# Reading a nanobody's interface with an Rrf2 family regulator

The target, an Rrf2 family transcriptional regulator from a Candidatus Rokubacteria bacterium: MRFFSQESFYGMAVMVALARHEPARPAGIEEIASAQDLPRSFVAKILQKLVRGGLVSSSRGRQRGYTLAVPAERITVRDILEVTEGADFFHRCMFRRRCGDEPTCFLHGIGAAIRTDLEARLKSLILADLARGEDLQGAVR

The starting nanobody (VHH), numbered sequentially along its chain: QVQLVESGGALVQPGGSLRLSCAASGFTSDILMMRWYRQAPGKEREWVAGMRAKGSLKSYEDSVKGRFTISRDDARNTVYLQMNSLKPEDTAVYYCNVLSDGEYWGQGTQVTVSS

Predicted structure:
């Protein structure tokens, strides 16, 4: 079962690498790629998306590289997935229909309830905790 | 030509409120993240709050959470920091920061909280 895209996996891996990196020094692409055992080209592409999403800052000039745009304690998995899956990911119909505010759609209610629960769980997963290797009790086994 | 102009800094009593503004102009690329930093005398500049331009992220440093609110007026390309229940520890120069095709800083506005 494929719930999230491959880009979401790479996005989370890159964000974890940045959260683990020394905060005073921007991380280079090669450092990030090595830390997560990922091809440099994938890391570069995902960093572009994370920068465009406003979660990662790209430094130029004296210290080139990448840093988190806000502290890792203030970034959730939900925030990362909003960037990697798209802004409407948590509002799309799970049955691939265009579900506006139409209250008569039988499937709309089921999809909305599932999305609400999923979103709440993803908001509770903090990037800083993932970077330390910590998992929530009962969330990952 | 990119410009960030902060305003709203003032001298206020403890428990008072201020609203800082940051007018952004001259951007030819999308604004991606808007942040507020502050620097107290003798201290390093510290992050205070941030919000994504397109997305749900709004976040705050622990000492200001619940007291400060970051917001944006999309029509005017203006970022705000509403500061309530001000404390002497909030005394600092406050800087607007924007991520776009690069990182841009304002010149800062002084906030002083003193009895």
């Amino acid at each position: 079962m494929r719930f999230f895209s491959q880009e979401s996996f790479y996005g989370m891996a890159v964000m974890v690498a940045l959260a683990r990196h020394e905060p005073a020094r921007p991380a280079g692409i090669e450092e990030i790629a090595s830390a997560q055992d990922l091809p440099r080209s994938f890391v570069a592409k995902i960093l572009q998306k994370l920068v465009r999403g406003g979660l990662v800052s790209s430094s130029r000039g004296r210290q080139r590289g990448y840093t988190l745009a806000v502290p890792a304690e203030r970034i959730t998995v939900r925030d990362i997935l909003e960037v990697t899956e798209g802004a409407d990911f948590f509002h799309r119909c799970m049955f691939r229909r265009r579900c506006g505010d139409e209250p008569t759609c039988f499937l709309h209610g089921i999809g909305a309830a599932i999305r609400t629960d999923l979103e709440a769980r993803l908001k509770s997963l903090i990037l800083a905790d993932l970077a330390r290797g910590e998992d929530l009790q009962g969330a990952v086994r | 030509q990119v410009q960030l102009v902060e305003s709203g800094g003032a001298l206020v009593q403890p428990g008072g409120s201020l609203r800082l503004s940051c007018a952004a102009s001259g951007f030819t690329s999308d604004i991606l993240m808007m942040r507020w930093y502050r620097q107290a005398p003798g201290k390093e500049r510290e992050w205070v709050a941030g919000m994504r331009a397109k997305g749900s992220l709004k976040s705050y440093e622990d000492s200001v959470k619940g007291r400060f609110t970051i917001s944006r007026d999309d029509a005017r390309n203006t970022v705000y920091l509403q500061m309530n229940s001000l404390k002497p520890e909030d005394t600092a120069v406050y800087y607007c920061n924007v991520l776009s095709d690069g990182e841009y800083w304002g010149q800062g506005t002084q906030v002083t909280v003193s009895s």

The target's site includes helical residues Val51 to Gly53, Arg74, Arg78, Asp79, Glu82 and Val83. Strands supply Val56 to Ser59 and Leu68, and loops add Gly54, Leu55, Arg60 and Ala69 to Pro71. All structures and outcomes here come from computation, not experiment. Every swap is in the binder, and each trial builds on the best design so far.

## Trial 1: Leu57→Lys

Q: Leu57, in CDR2, rests against the target's Asp79. Imagine lysine there instead. How would affinity compare?

A: Predicted affinity is far lower, with no reliable pose, so the starting design stays. Lysine might pair with Asp79, but the target's nearby Arg74 and Arg78 may repel it.

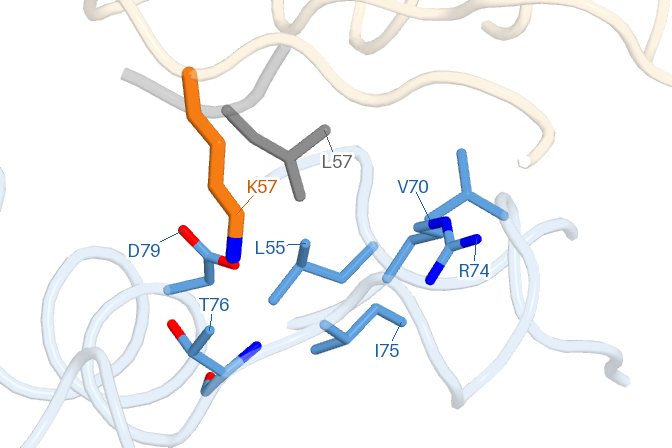
Leu57→Lys overlaid on the earlier pose near target Arg74 and Asp79, with the old side chain gray, the new one orange and target residues blue. Only one of the repeated predictions is pictured each time, with dashes for its possible hydrogen bonds; the discussion ignores those that don't recur across predictions.

## Trial 2: Ser59→Tyr and Gly102→Asp

Q: Ser59 in CDR2 touches the target's Arg74, and Gly102 in CDR3 grazes its Arg60. Do these swaps strengthen or weaken the complex?

A: They strengthen the modelled complex, and both are kept. Tyr59 lies against target Val70, Arg74 and Asp79 and hydrogen-bonds to Asp79, while Asp102 still only grazes Arg60. The ring's broader contact may explain the gain, though neither swap is tested alone.

There are costs: binder Met33 loses contact with Gly54 and Val70, binder Ser56 loses its hydrogen bond to Arg78, and binder Lys54 nears the target's like-charged Arg52.

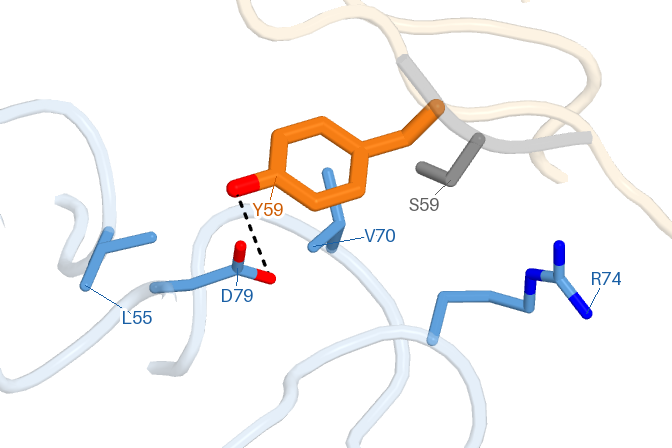
Ser59→Tyr with target Val70, Arg74 and Asp79.

## Trial 3: Leu99→Tyr

Q: Leu99 in CDR3 leans on the target's Ser57. Does a tyrosine variant bind more tightly than the best design so far?

A: No, predicted binding is much weaker, with no dependable pose, and Leu99 stays. The ring may be too bulky to fit against this strand.

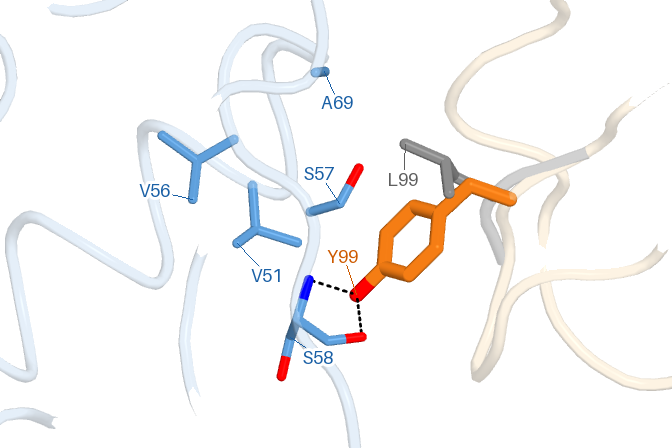
Leu99→Tyr with target Val56, Ser57 and Ala69.

## Trial 4: Arg52→Ser and Tyr59→Ser

Q: The binder's Arg52, in CDR2, hydrogen-bonds to the target's Gly53 backbone, touches Gly54 and forms a salt bridge with Glu82. Tyr59 covers target Val70, Arg74 and Asp79. Could two serines weaken the interaction?

A: Yes, the prediction is a large loss with no trustworthy pose, so both swaps are dropped. Serine probably cannot replace either arginine's charged reach or tyrosine's surface, but their shares of the loss are unknown.

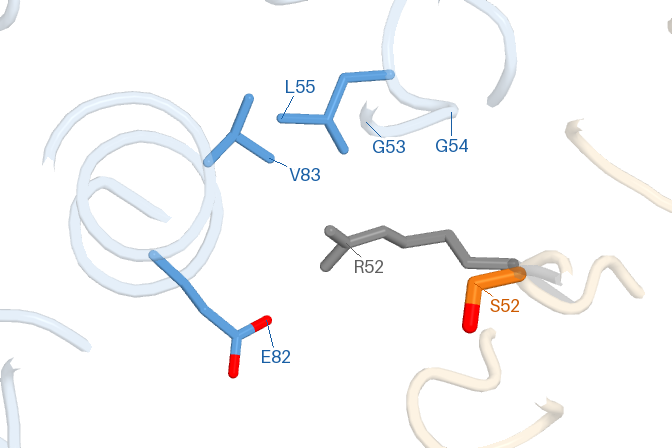
Arg52→Ser overlaid on the earlier pose near target Gly53, Gly54 and Glu82.

## Trial 5: Tyr104→Glu

Q: Tyr104 in CDR3 has no consistent contact with the target. Would a glutamate variant bind less or more avidly?

A: Less avidly, in the prediction, and its pose is uncertain. Tyr104 stays. The contacts do not explain this result, although the ring might support the shape of CDR3.

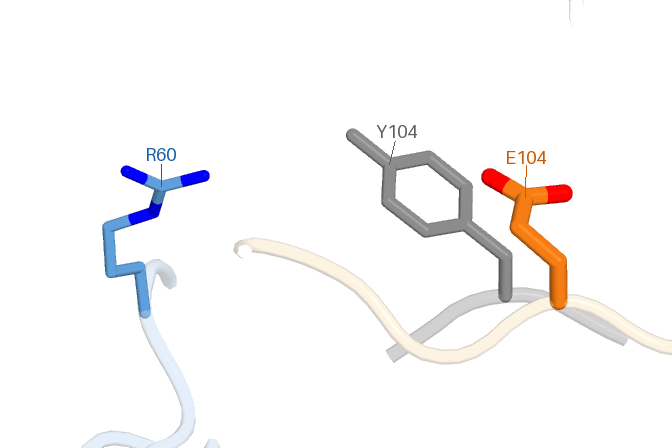
Tyr104→Glu with target Arg60.

## Trial 6: Met33→Ala

Q: Met33 in CDR1 sits against the target's Ala69. Picture a binder differing only by alanine here. How would its affinity compare?

A: Computed affinity is far lower, and the binder finds no convincing placement. Met33 remains. A lone methyl group probably cannot reach the target loop as methionine does.

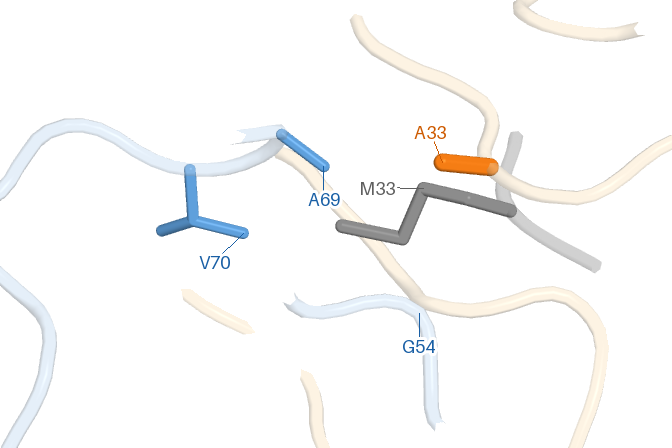
Met33→Ala with target Gly54, Ala69 and Val70.

## Trial 7: Leu57→Tyr

Q: Leu57 still rests on the target's Asp79. Does tyrosine strengthen or weaken the complex?

A: It strengthens the predicted complex and is carried forward. Tyr57 lies against target Arg78 and Glu82 and hydrogen-bonds to both. Its neutral hydroxyl can donate and accept hydrogen bonds, which likely suits this helix of mixed charges better than nonpolar leucine or positive lysine.

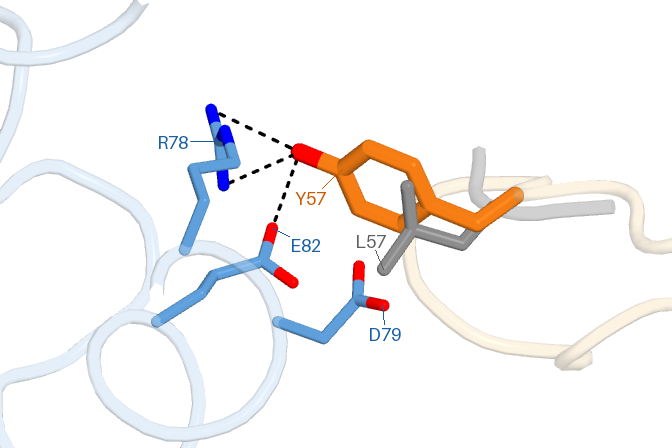
Leu57→Tyr with target Arg78, Asp79 and Glu82.

## Trial 8: Leu99→Asn

Q: Leu99 contacts the target's Ser57. Does the similarly sized asparagine give tighter binding?

A: No, modelled binding is weaker, so leucine stays. Asn99 still touches Ser57 but gains no hydrogen bond. Partly burying an amide without a partner may be the cost.

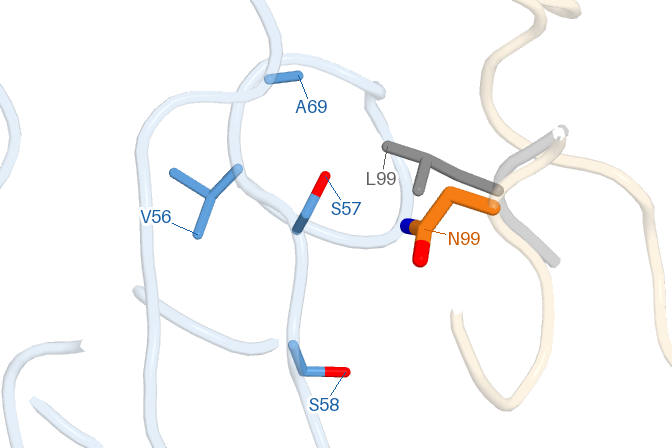
Leu99→Asn with target Val56, Ser57 and Ala69.

## Trial 9: Met33→Leu

Q: Met33 meets the target at Ala69. Could leucine, another hydrophobic residue, weaken the interaction?

A: Yes, it is predicted to weaken it sharply, leaving no credible pose, and is discarded. Since alanine also fares poorly, methionine's long, flexible, unbranched shape may matter more than hydrophobicity alone.

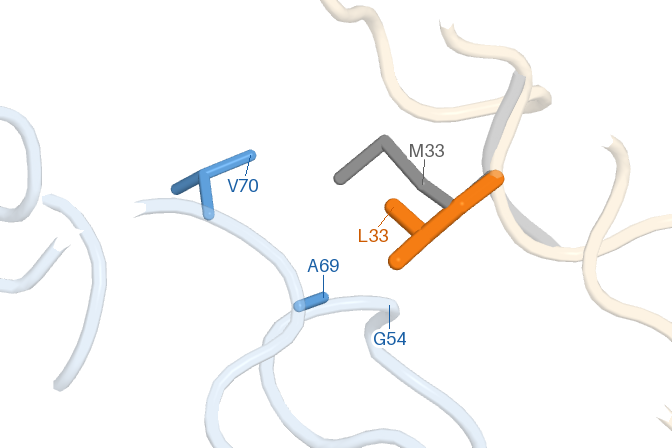
Met33→Leu overlaid on the earlier pose near target Gly54, Ala69 and Val70.

## Trial 10: Arg35→Gln

Q: The binder's Arg35, in CDR1, hydrogen-bonds to the backbone of target Ala69. Would a glutamine variant bind less or more avidly?

A: Far less avidly, by prediction, with its position unresolved. Arg35 is retained. Glutamine can donate a hydrogen bond too, but it is shorter and uncharged, so it may not hold that backbone.

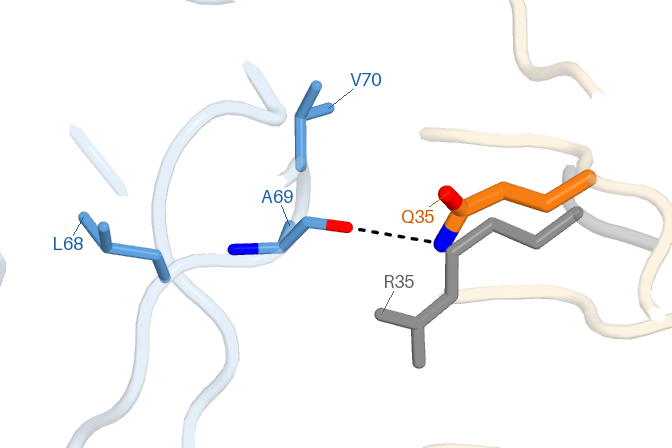
Arg35→Gln with target Leu68, Ala69 and Val70.

## Trial 11: Leu32→Asp and Tyr59→Leu

Q: Leu32 in CDR1 touches the target's Val51 and Arg52, while Tyr59 spans its Val70, Arg74 and Asp79. Suppose they become aspartate and leucine. How would affinity compare?

A: Expected affinity is far lower, without a reliable pose, and neither swap is kept. Leucine cannot make tyrosine's hydrogen bond to Asp79, and aspartate may sit poorly against Val51 despite the neighbouring arginine. Either or both could be responsible.

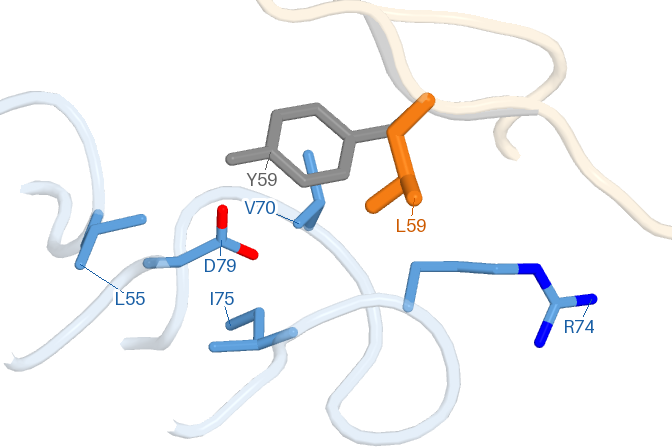
Tyr59→Leu overlaid on the earlier pose near target Val70, Arg74 and Asp79.

## Trial 12: Asp30→Asn and Leu99→Gly

Q: Asp30 in CDR1 forms a salt bridge with the target's Arg52, and Leu99 leans on its Ser57. Do asparagine and glycine strengthen or weaken the complex?

A: They greatly weaken the computed complex, which has no well-defined pose. Both are dropped. One swap removes a charge and the other an entire side chain, and this trial cannot separate their effects.

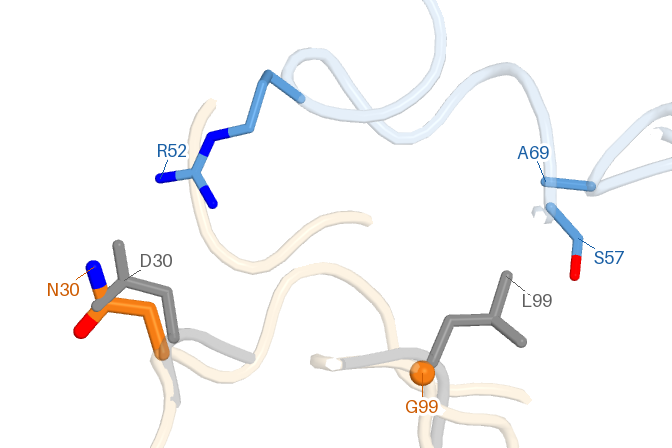
Leu99→Gly and Asp30→Asn overlaid on the earlier pose near target Arg52, Ser57 and Ala69.

## Trial 13: Leu32→Asn

Q: Leu32 lies against the target's Val51 and Arg52. Does an asparagine variant bind more tightly than the best design so far?

A: Yes, it is predicted to bind more tightly, and the swap is kept. Asn32 preserves that packing and adds a hydrogen bond to the Val51 backbone. Binder Met33 also regains target Gly54, and Asp102 hydrogen-bonds to the target's Arg60 backbone. Unlike at position 99, the amide finds a partner, which plausibly explains the gain.

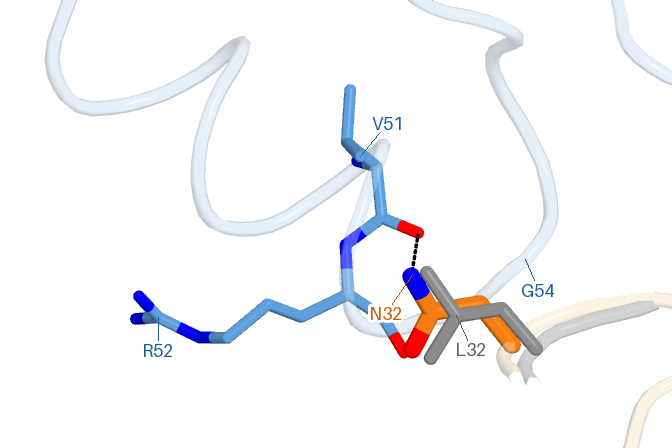
Leu32→Asn with target Val51, Arg52 and Gly54.

## Trial 14: Met33→Tyr

Q: Met33 now touches the target's Gly54 and Ala69. Could tyrosine weaken the interaction?

A: Yes, predicted binding falls steeply and no dependable pose emerges, so Met33 stays. A rigid ring probably crowds a space that methionine can bend to fit.

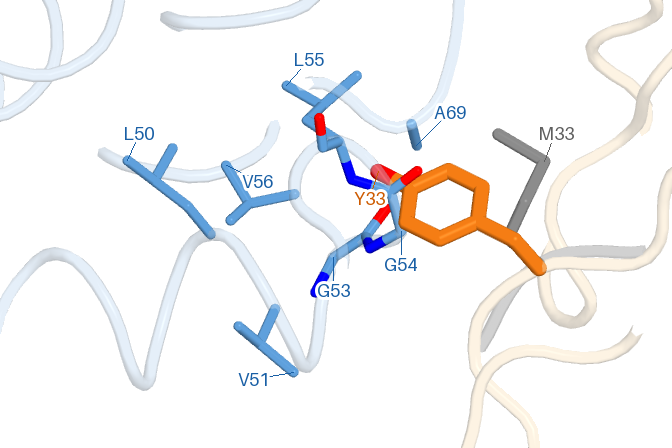
Met33→Tyr overlaid on the earlier pose near target Gly54, Leu55 and Ala69.

## Trial 15: Asn32→Ile and Tyr57→Gln

Q: Asn32 hydrogen-bonds to the target's Val51 backbone. Tyr57 lies on target Arg78 and Glu82, hydrogen-bonding to Arg78. Would this double variant bind less or more avidly?

A: Less avidly, in the model, so neither swap is kept. Ile32 touches only the target's Arg52, and Gln57 just brushes Asp79. Binder Met33 also loses Gly54, Leu99 loses a contact with Ala69, and Asp102 loses its bond to Arg60. Both swapped positions give up hydrogen bonds and packing, so both may contribute.

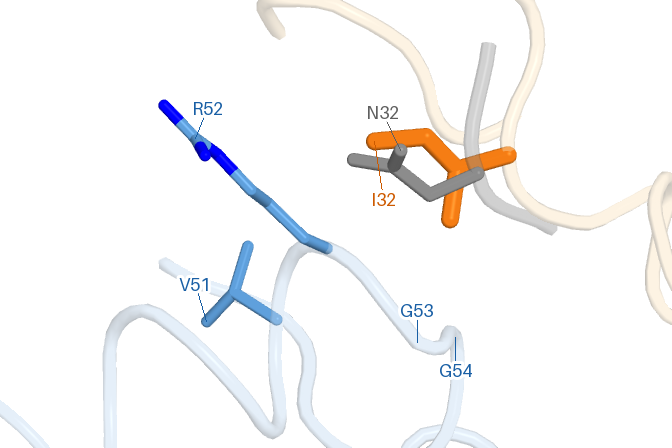
Asn32→Ile with target Val51, Arg52 and Gly54.

## The resulting design

The best design overall, from trial 13: QVQLVESGGALVQPGGSLRLSCAASGFTSDINMMRWYRQAPGKEREWVAGMRAKGSYKYYEDSVKGRFTISRDDARNTVYLQMNSLKPEDTAVYYCNVLSDDEYWGQGTQVTVSS

It carries Leu32→Asn, Leu57→Tyr, Ser59→Tyr and Gly102→Asp. Its predicted binding is far better than the starting design's, and its interface is modelled with confidence.

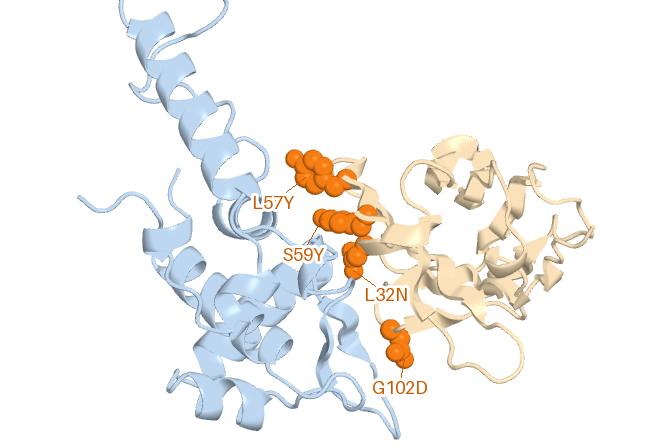
The final complex, with the target pale blue, the binder pale orange and side chains that differ from the start as orange spheres.

## What this target wants

Along the target's charged helical surface, the predictions favor tyrosines that both pack and hydrogen-bond: binder Tyr57 at Arg78 and Glu82, and Tyr59 at Val70, Arg74 and Asp79. The binder's Arg52 pairs with Asp79 and Glu82, while its framework Trp47, Tyr60 and Asp62 gather around Arg74. Those framework residues are never varied, and positions 52 and 59 change only in paired swaps, so their individual importance is less certain.

Elsewhere, the predictions favor side chains that reach the target's backbone: binder Asn32 to Val51 and Arg35 to Ala69. Asp102 also bonds to the Arg60 backbone, though its own benefit is untested. Close nonpolar fits seem to matter too, with flexible binder Met33 against Gly54 and Ala69, and medium-sized Leu99 against Ser57 and Ala69.

The predictions argue against lysine at binder position 57, glutamine at 35, alanine, leucine or tyrosine at 33, and tyrosine or asparagine at 99. They also disfavor glutamate at 104, a reminder that a residue without steady target contact may still matter.